# Mutations in a minibinder designed against a Bacillota GNAT family acetyltransferase

The target was a GNAT family acetyltransferase from Bacillota.

Target sequence: MKAYLEDTMRYTREETLPEGMVLATQFLCIRKSDNRLVGMIQVRHYLNDFLRTFGGHIGYSVRPSERRKGYASWMLKNVQPYCKSLGLSEILVCCLDTNEGSRRTILKNGGRFDGTAYRADENKTLERYWFTL

Starting binder sequence: DDDDDDFFLLPIGPGVRVRLDPERRTLTITKDEDTFIVRFDPRPGELVRLDVVYRDGDRVIEQEVTVRVRVLE

All structures and effects described here came from computational prediction, and none was confirmed by experiment.

## Round 1: p.Glu64Val

Glu64, in the binder's sixth strand, only grazed target Thr8. With valine in its place, the modelled interface improved, and this variant became the reference. Val64 formed a backbone hydrogen bond with Thr8, and binder Leu50 gained contact with target Gln26 and Leu28. Valine's preference for β-strands may have steadied the pairing between the chains.

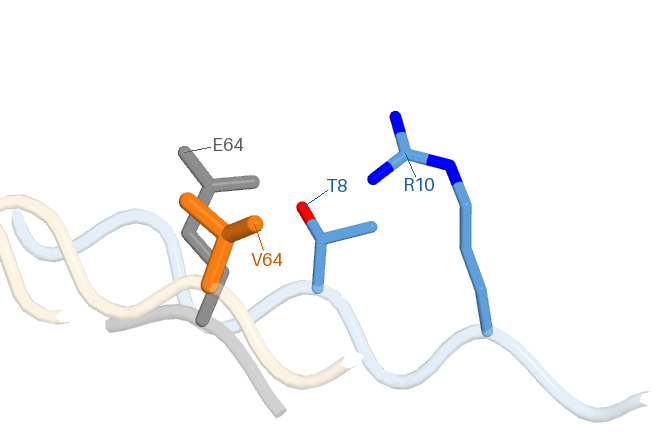
The p.Glu64Val site with target Thr8 and Arg10, showing the old side chain in gray, the new one in orange and target residues in blue. Dashes in these pictures mark polar contacts in a single prediction; a bond that most other predictions lack is treated as absent in the text.

## Round 2: p.Asp4Met and p.Asp41Ala

Binder Asp4, in the N-terminal helix, lay at the fringe of target Trp74, Lys77 and Asn78. Loop residue Asp41 formed a salt bridge with target Arg36 and a backbone hydrogen bond to Arg63. The pair caused a large predicted loss. No reliable binding arrangement emerged. Losing the salt bridge was a plausible cause, although neither mutation was tested alone.

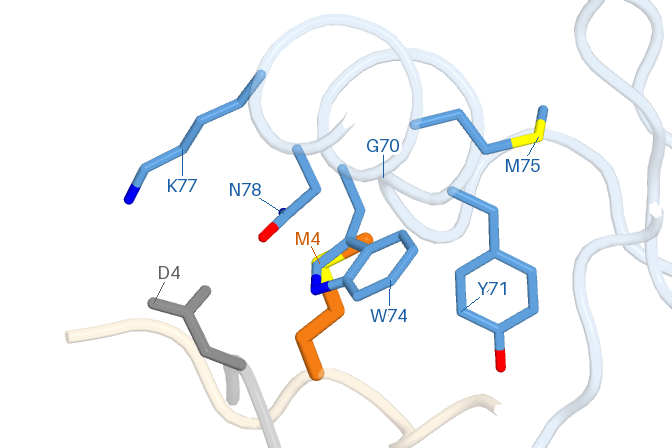
The p.Asp4Met site, overlaid on the reference pose, near target Trp74, Lys77 and Asn78.

## Round 3: p.Arg43Ala

Arg43, in a binder loop, rested against target Ser65. Truncation to alanine was predicted to be tolerated, and the reference stood. Ala43 made no consistent target contact, suggesting that the arginine had contributed little.

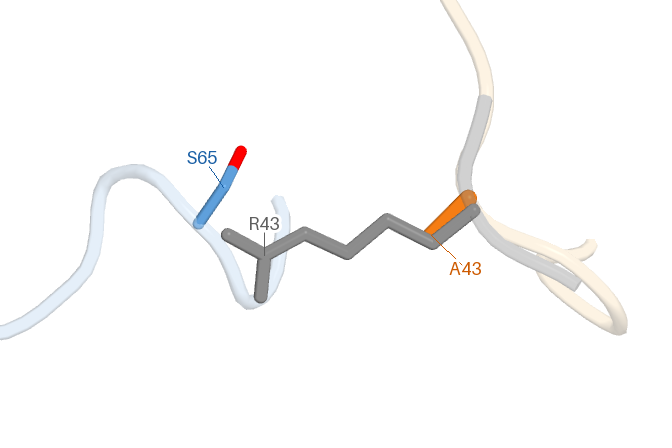
The p.Arg43Ala site beside target Ser65.

## Round 4: p.Leu20Ile and p.Val65Ser

Leu20, in the binder's second strand, contacted target Ala3 and Leu5, while Val65, in the sixth, contacted Asp7. The double mutant came out behind in the prediction. Ile20 only brushed Leu5, Ser65 had no stable partner, and binder Val60 lost its backbone bond to target Thr12. Either mutation could have thinned the nonpolar cover over the target's first strand.

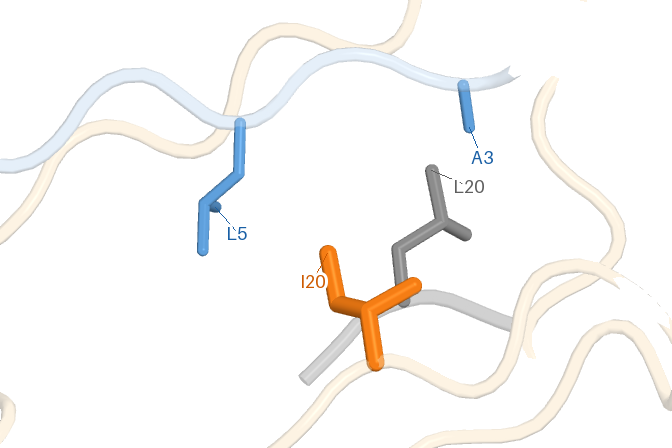
The p.Leu20Ile site with target Ala3 and Leu5.

## Round 5: p.Ile37Met

Ile37, in the binder's fourth strand, made a backbone hydrogen bond to target Asn35. The methionine variant was far less likely to bind, by the model, and could not be placed reliably. A backbone contact did not explain such sensitivity; the branched side chain may have supported the binder's own fold.

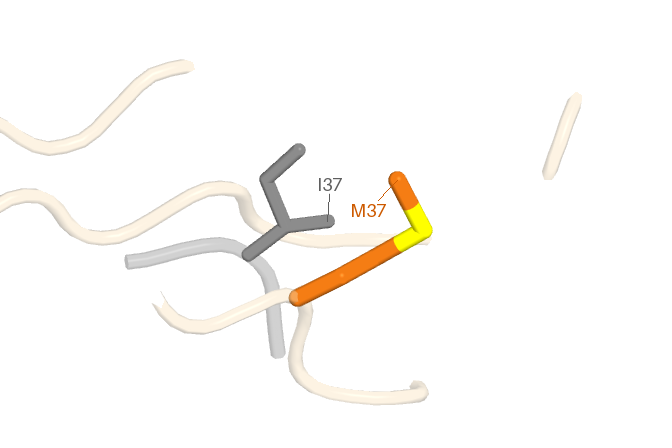
The p.Ile37Met site, with no target residue near enough to be drawn.

## Round 6: p.Ile12Thr

Ile12, in the loop after the binder's first strand, paired its backbone with target Gln26 and leaned on Leu28. Threonine was predicted to be severely damaging. The structure of the complex became uncertain, probably because a smaller, polar side chain was a poor partner for the hydrophobic Leu28.

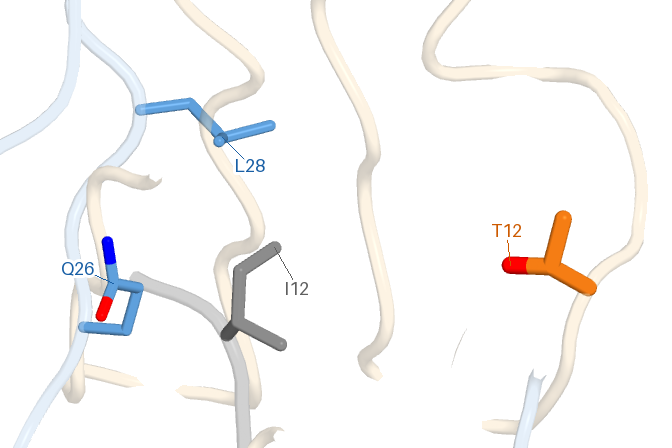
The p.Ile12Thr site, overlaid on the reference pose, with target Gln26 and Leu28.

## Round 7: p.Val53Ala

Val53, in the binder's fifth strand, touched target Leu17, Met21 and Val22 and shared a backbone hydrogen bond with Ala24. Alanine gave a predicted gain and was carried into the new reference. Ala53 retained all but the Val22 contact, and binder Arg17 now reached target Met9. A methyl group may have fitted this nonpolar loop with less crowding.

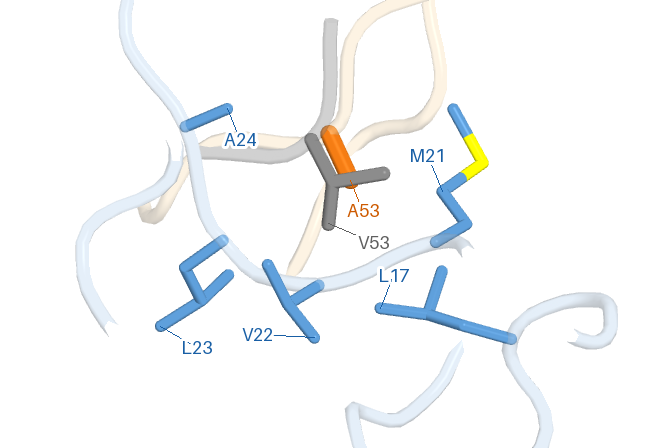
The p.Val53Ala site with target Leu17, Met21, Val22 and Ala24.

## Round 8: p.Leu50Ile and p.Val60Ile

Binder Leu50, in the fifth strand, lay against target Gln26 and Met40. Val60, in the sixth, paired with the backbone of target Thr12 and touched Thr12, Arg13, Glu14 and Leu23. Together the mutations were predicted to be advantageous, and both entered the reference. The isoleucines kept these partners except Arg13, while binder Ile29, Arg59 and Glu62 gained contacts with target Leu28, Tyr11 and Arg10, respectively. The strands may have seated more closely, but the separate contributions remained unknown.

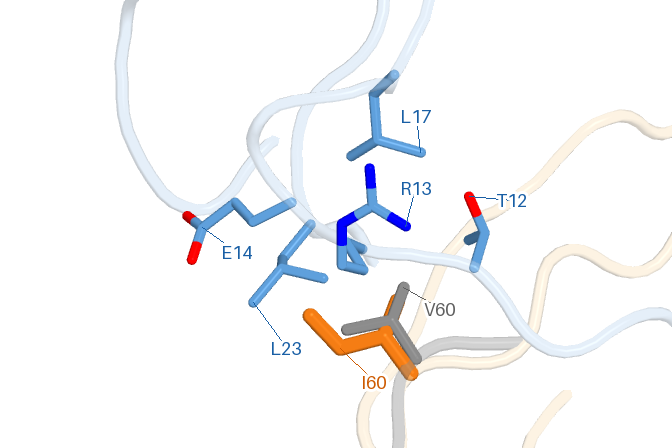
The p.Val60Ile site with target Thr12, Arg13, Glu14 and Leu23.

## Round 9: p.Asp6Glu

Asp6, in the binder's helix, shared a backbone hydrogen bond with target Lys32. Glutamate left the prediction essentially unchanged and was not adopted. The bond persisted, as expected for an interaction that did not involve the side chain.

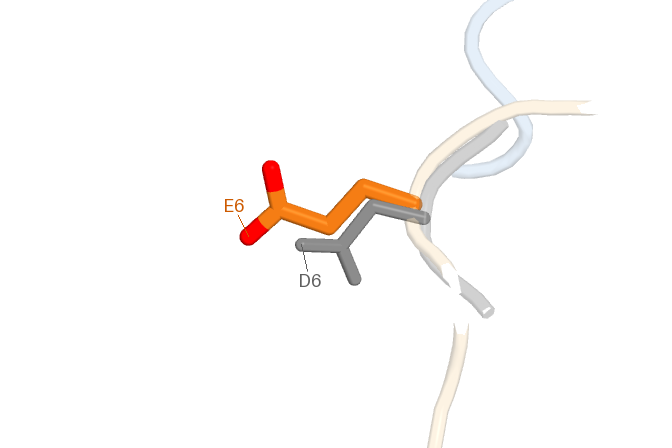
The p.Asp6Glu site, with no target residue within drawing range.

## Round 10: p.Asp51His and p.Ala53Val

In the binder's fifth strand, Asp51 touched target Met21 and made a backbone hydrogen bond to Gln42, while Ala53 met Leu17, Met21 and Ala24. The modelled interface deteriorated with this pair. His51 added a bond to Gln26 but left Met21, Val53 traded Leu17 for Val22 and Leu23, and binder Arg17 lost its salt bridge with target Asp7. The result agreed with the earlier preference for alanine, though histidine may also have contributed.

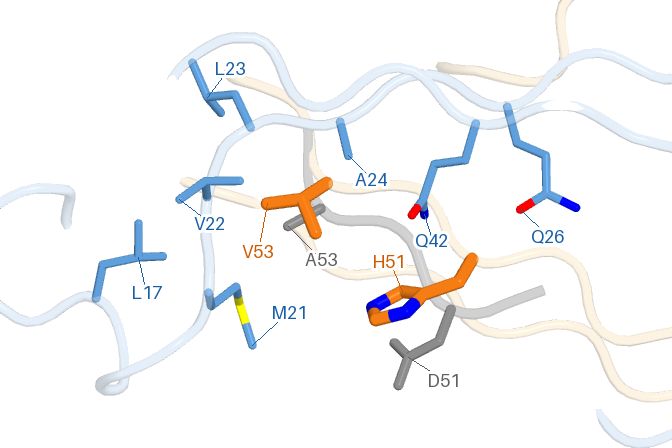
The p.Asp51His and p.Ala53Val sites with target Leu17, Met21, Gln26 and Gln42.

## Round 11: p.Ala53Ser and p.Glu62Ala

Binder Ala53 sat against target Leu17 and Met21. Glu62, in the sixth strand, touched Met21 and held target Arg10 through both a salt bridge and a backbone bond. A large predicted loss followed the two substitutions. Ser53 exchanged its nonpolar contacts for hydrogen bonds to the Val22 and Ala24 backbones. Ala62 paired with Thr12 instead of Arg10, and binder Ile60 with Glu14, indicating that the strand had slipped in register. The missing salt bridge, the added polarity or both could have been responsible.

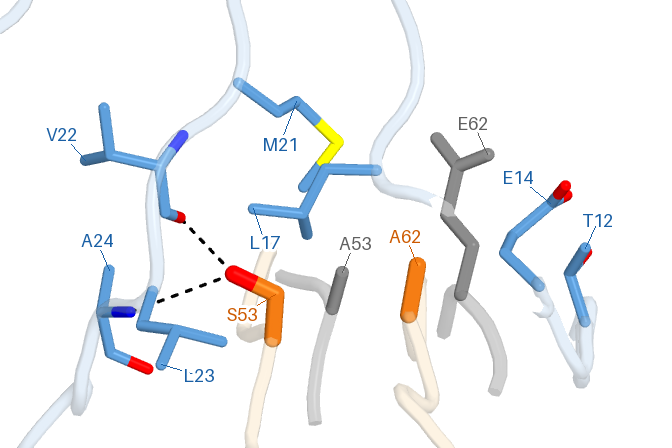
The p.Ala53Ser and p.Glu62Ala sites with target Thr12, Met21, Val22 and Ala24.

## Round 12: p.Pro11Ala

Pro11, in the binder's first strand, abutted target Phe27. The alanine variant came out level in the prediction and was set aside. Ala11 still touched Phe27, so the proline ring appeared dispensable.

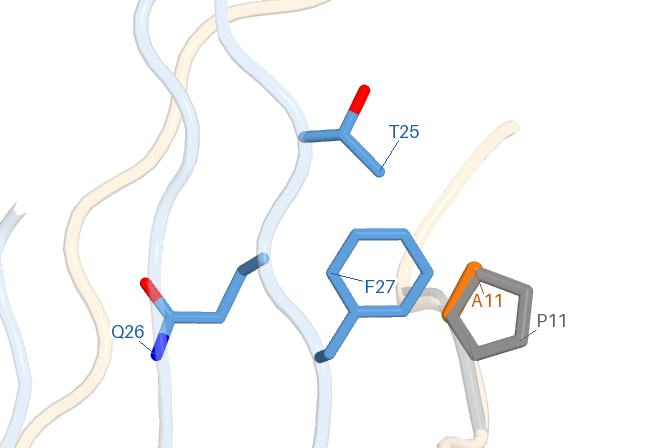
The p.Pro11Ala site with target Thr25, Gln26 and Phe27.

## Round 13: p.Phe8Tyr and p.Ile12Ala

Phe8, in the binder's first strand, paired with the backbone of target Ile30 and contacted Ile30 and Lys32. Binder Ile12 covered target Gln26 and Leu28. This combination fell far behind in the prediction, yielding no dependable model of the complex. Since threonine alone at position 12 had a similar effect, removing isoleucine may have been sufficient; the effect of the tyrosine hydroxyl was unresolved.

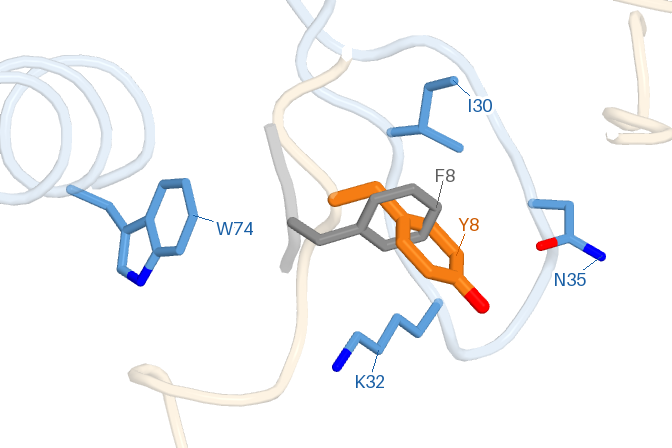
The p.Phe8Tyr site with target Ile30, Lys32, Asn35 and Trp74.

## Round 14: p.Arg17Phe and p.Pro44Thr

Arg17, in the binder's second strand, formed a salt bridge with target Asp7, hydrogen-bonded to its backbone and touched Met9. Loop residue Pro44 contacted target Met1. By the model, the double mutant was much less likely to bind, and its position on the target was undefined. Phenylalanine could not replace arginine's polar interactions, but losing proline might also have loosened the loop.

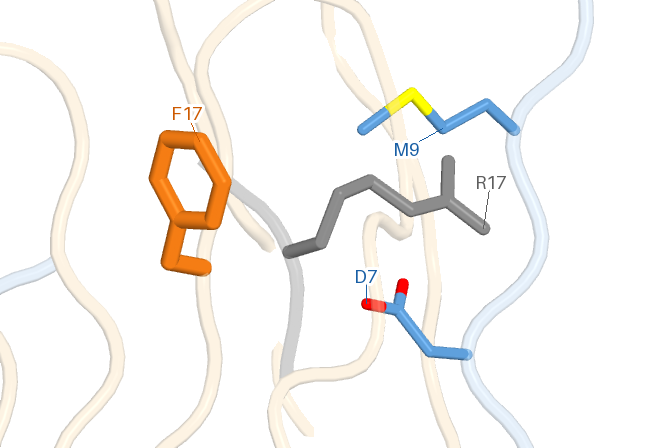
The p.Arg17Phe site, overlaid on the reference pose, with target Asp7 and Met9.

## Round 15: p.Pro11Arg and p.Ala53Val

Binder Pro11 adjoined target Phe27, and Ala53 faced target Leu17 and Met21. Mutating both was predicted to be damaging. Arg11 kept Phe27 and added Thr25, whereas Val53 moved from Leu17 to Pro18, and the salt bridge between binder Arg17 and target Asp7 was again lost. Valine, shared with round 10, was the likelier cause, although arginine was not tested separately.

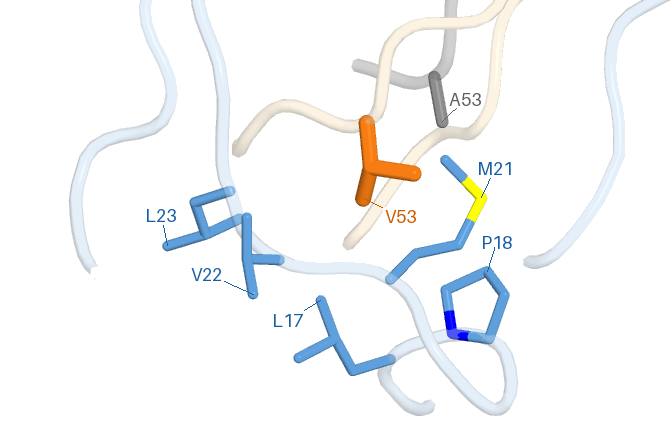
The p.Ala53Val site with target Leu17, Pro18 and Met21.

## Round 16: p.Leu20Phe

Leu20, in the binder's second strand, now spanned target Ala3, Tyr4 and Leu5. Phenylalanine brought neither a predicted gain nor a loss, leaving the reference in place. Phe20 preserved the Ala3 and Leu5 contacts, suggesting that this patch had room for a larger hydrophobic group.

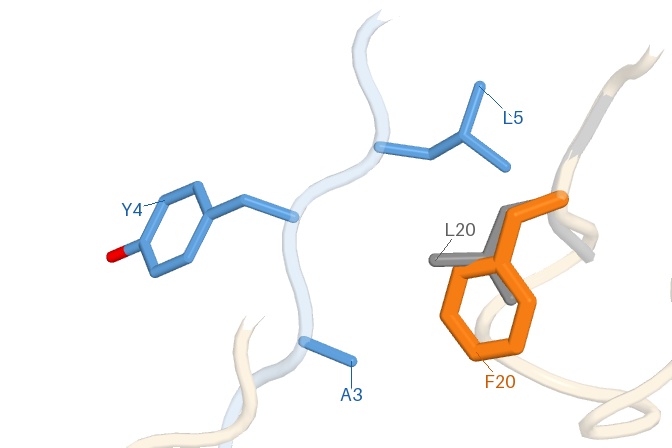
The p.Leu20Phe site with target Ala3, Tyr4 and Leu5.

## Round 17: p.Arg43Lys

Binder loop residue Arg43 still contacted target Ser65. The modelled interface held steady with lysine, which was not retained. Lys43 only skimmed target Met1 and Ser65, consistent with the peripheral role implied by alanine.

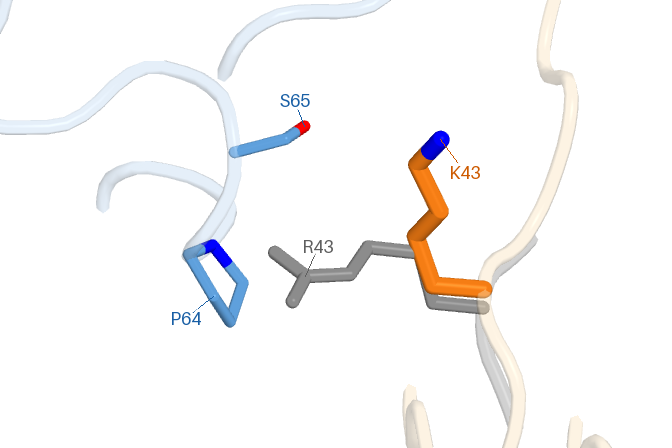
The p.Arg43Lys site near target Pro64 and Ser65.

## Final design and target preferences

The best design was the round 8 reference, carrying p.Leu50Ile, p.Val53Ala, p.Val60Ile and p.Glu64Val. It came out far ahead of the starting binder in the prediction, with a confidently modelled interface.

Final binder sequence: DDDDDDFFLLPIGPGVRVRLDPERRTLTITKDEDTFIVRFDPRPGELVRIDVAYRDGDRIIEQVVTVRVRVLE

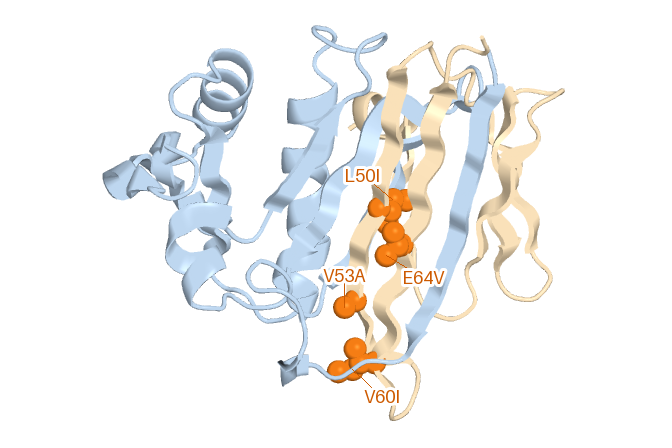
The final complex, with the target in pale blue, the binder in pale orange and the mutated side chains as orange spheres.

The predictions favored a binder that paired its backbone with the target's strands: binder residues 6–12 along target Gln26–Lys32, and residues 60–70 along target Lys2–Thr12. Binder Phe7 and Leu9 supplied hydrophobic bulk near target Cys29 and Trp74, though neither was varied. The preferred side chains were isoleucine at position 12 against target Leu28, a small nonpolar alanine at 53 against Leu17 and Met21, and β-branched residues at 37, 50, 60 and 64.

The models also favored keeping the salt bridges from binder Arg17, Asp41 and Glu62 to target Asp7, Arg36 and Arg10, respectively, although each was mutated only alongside another residue. Binder positions 6, 11, 20 and 43 accepted some substitutions without benefit. The changes to avoid, by the predictions, were a smaller or polar residue at 12, methionine at 37, valine at 53 and, less certainly, serine at 53 or 65.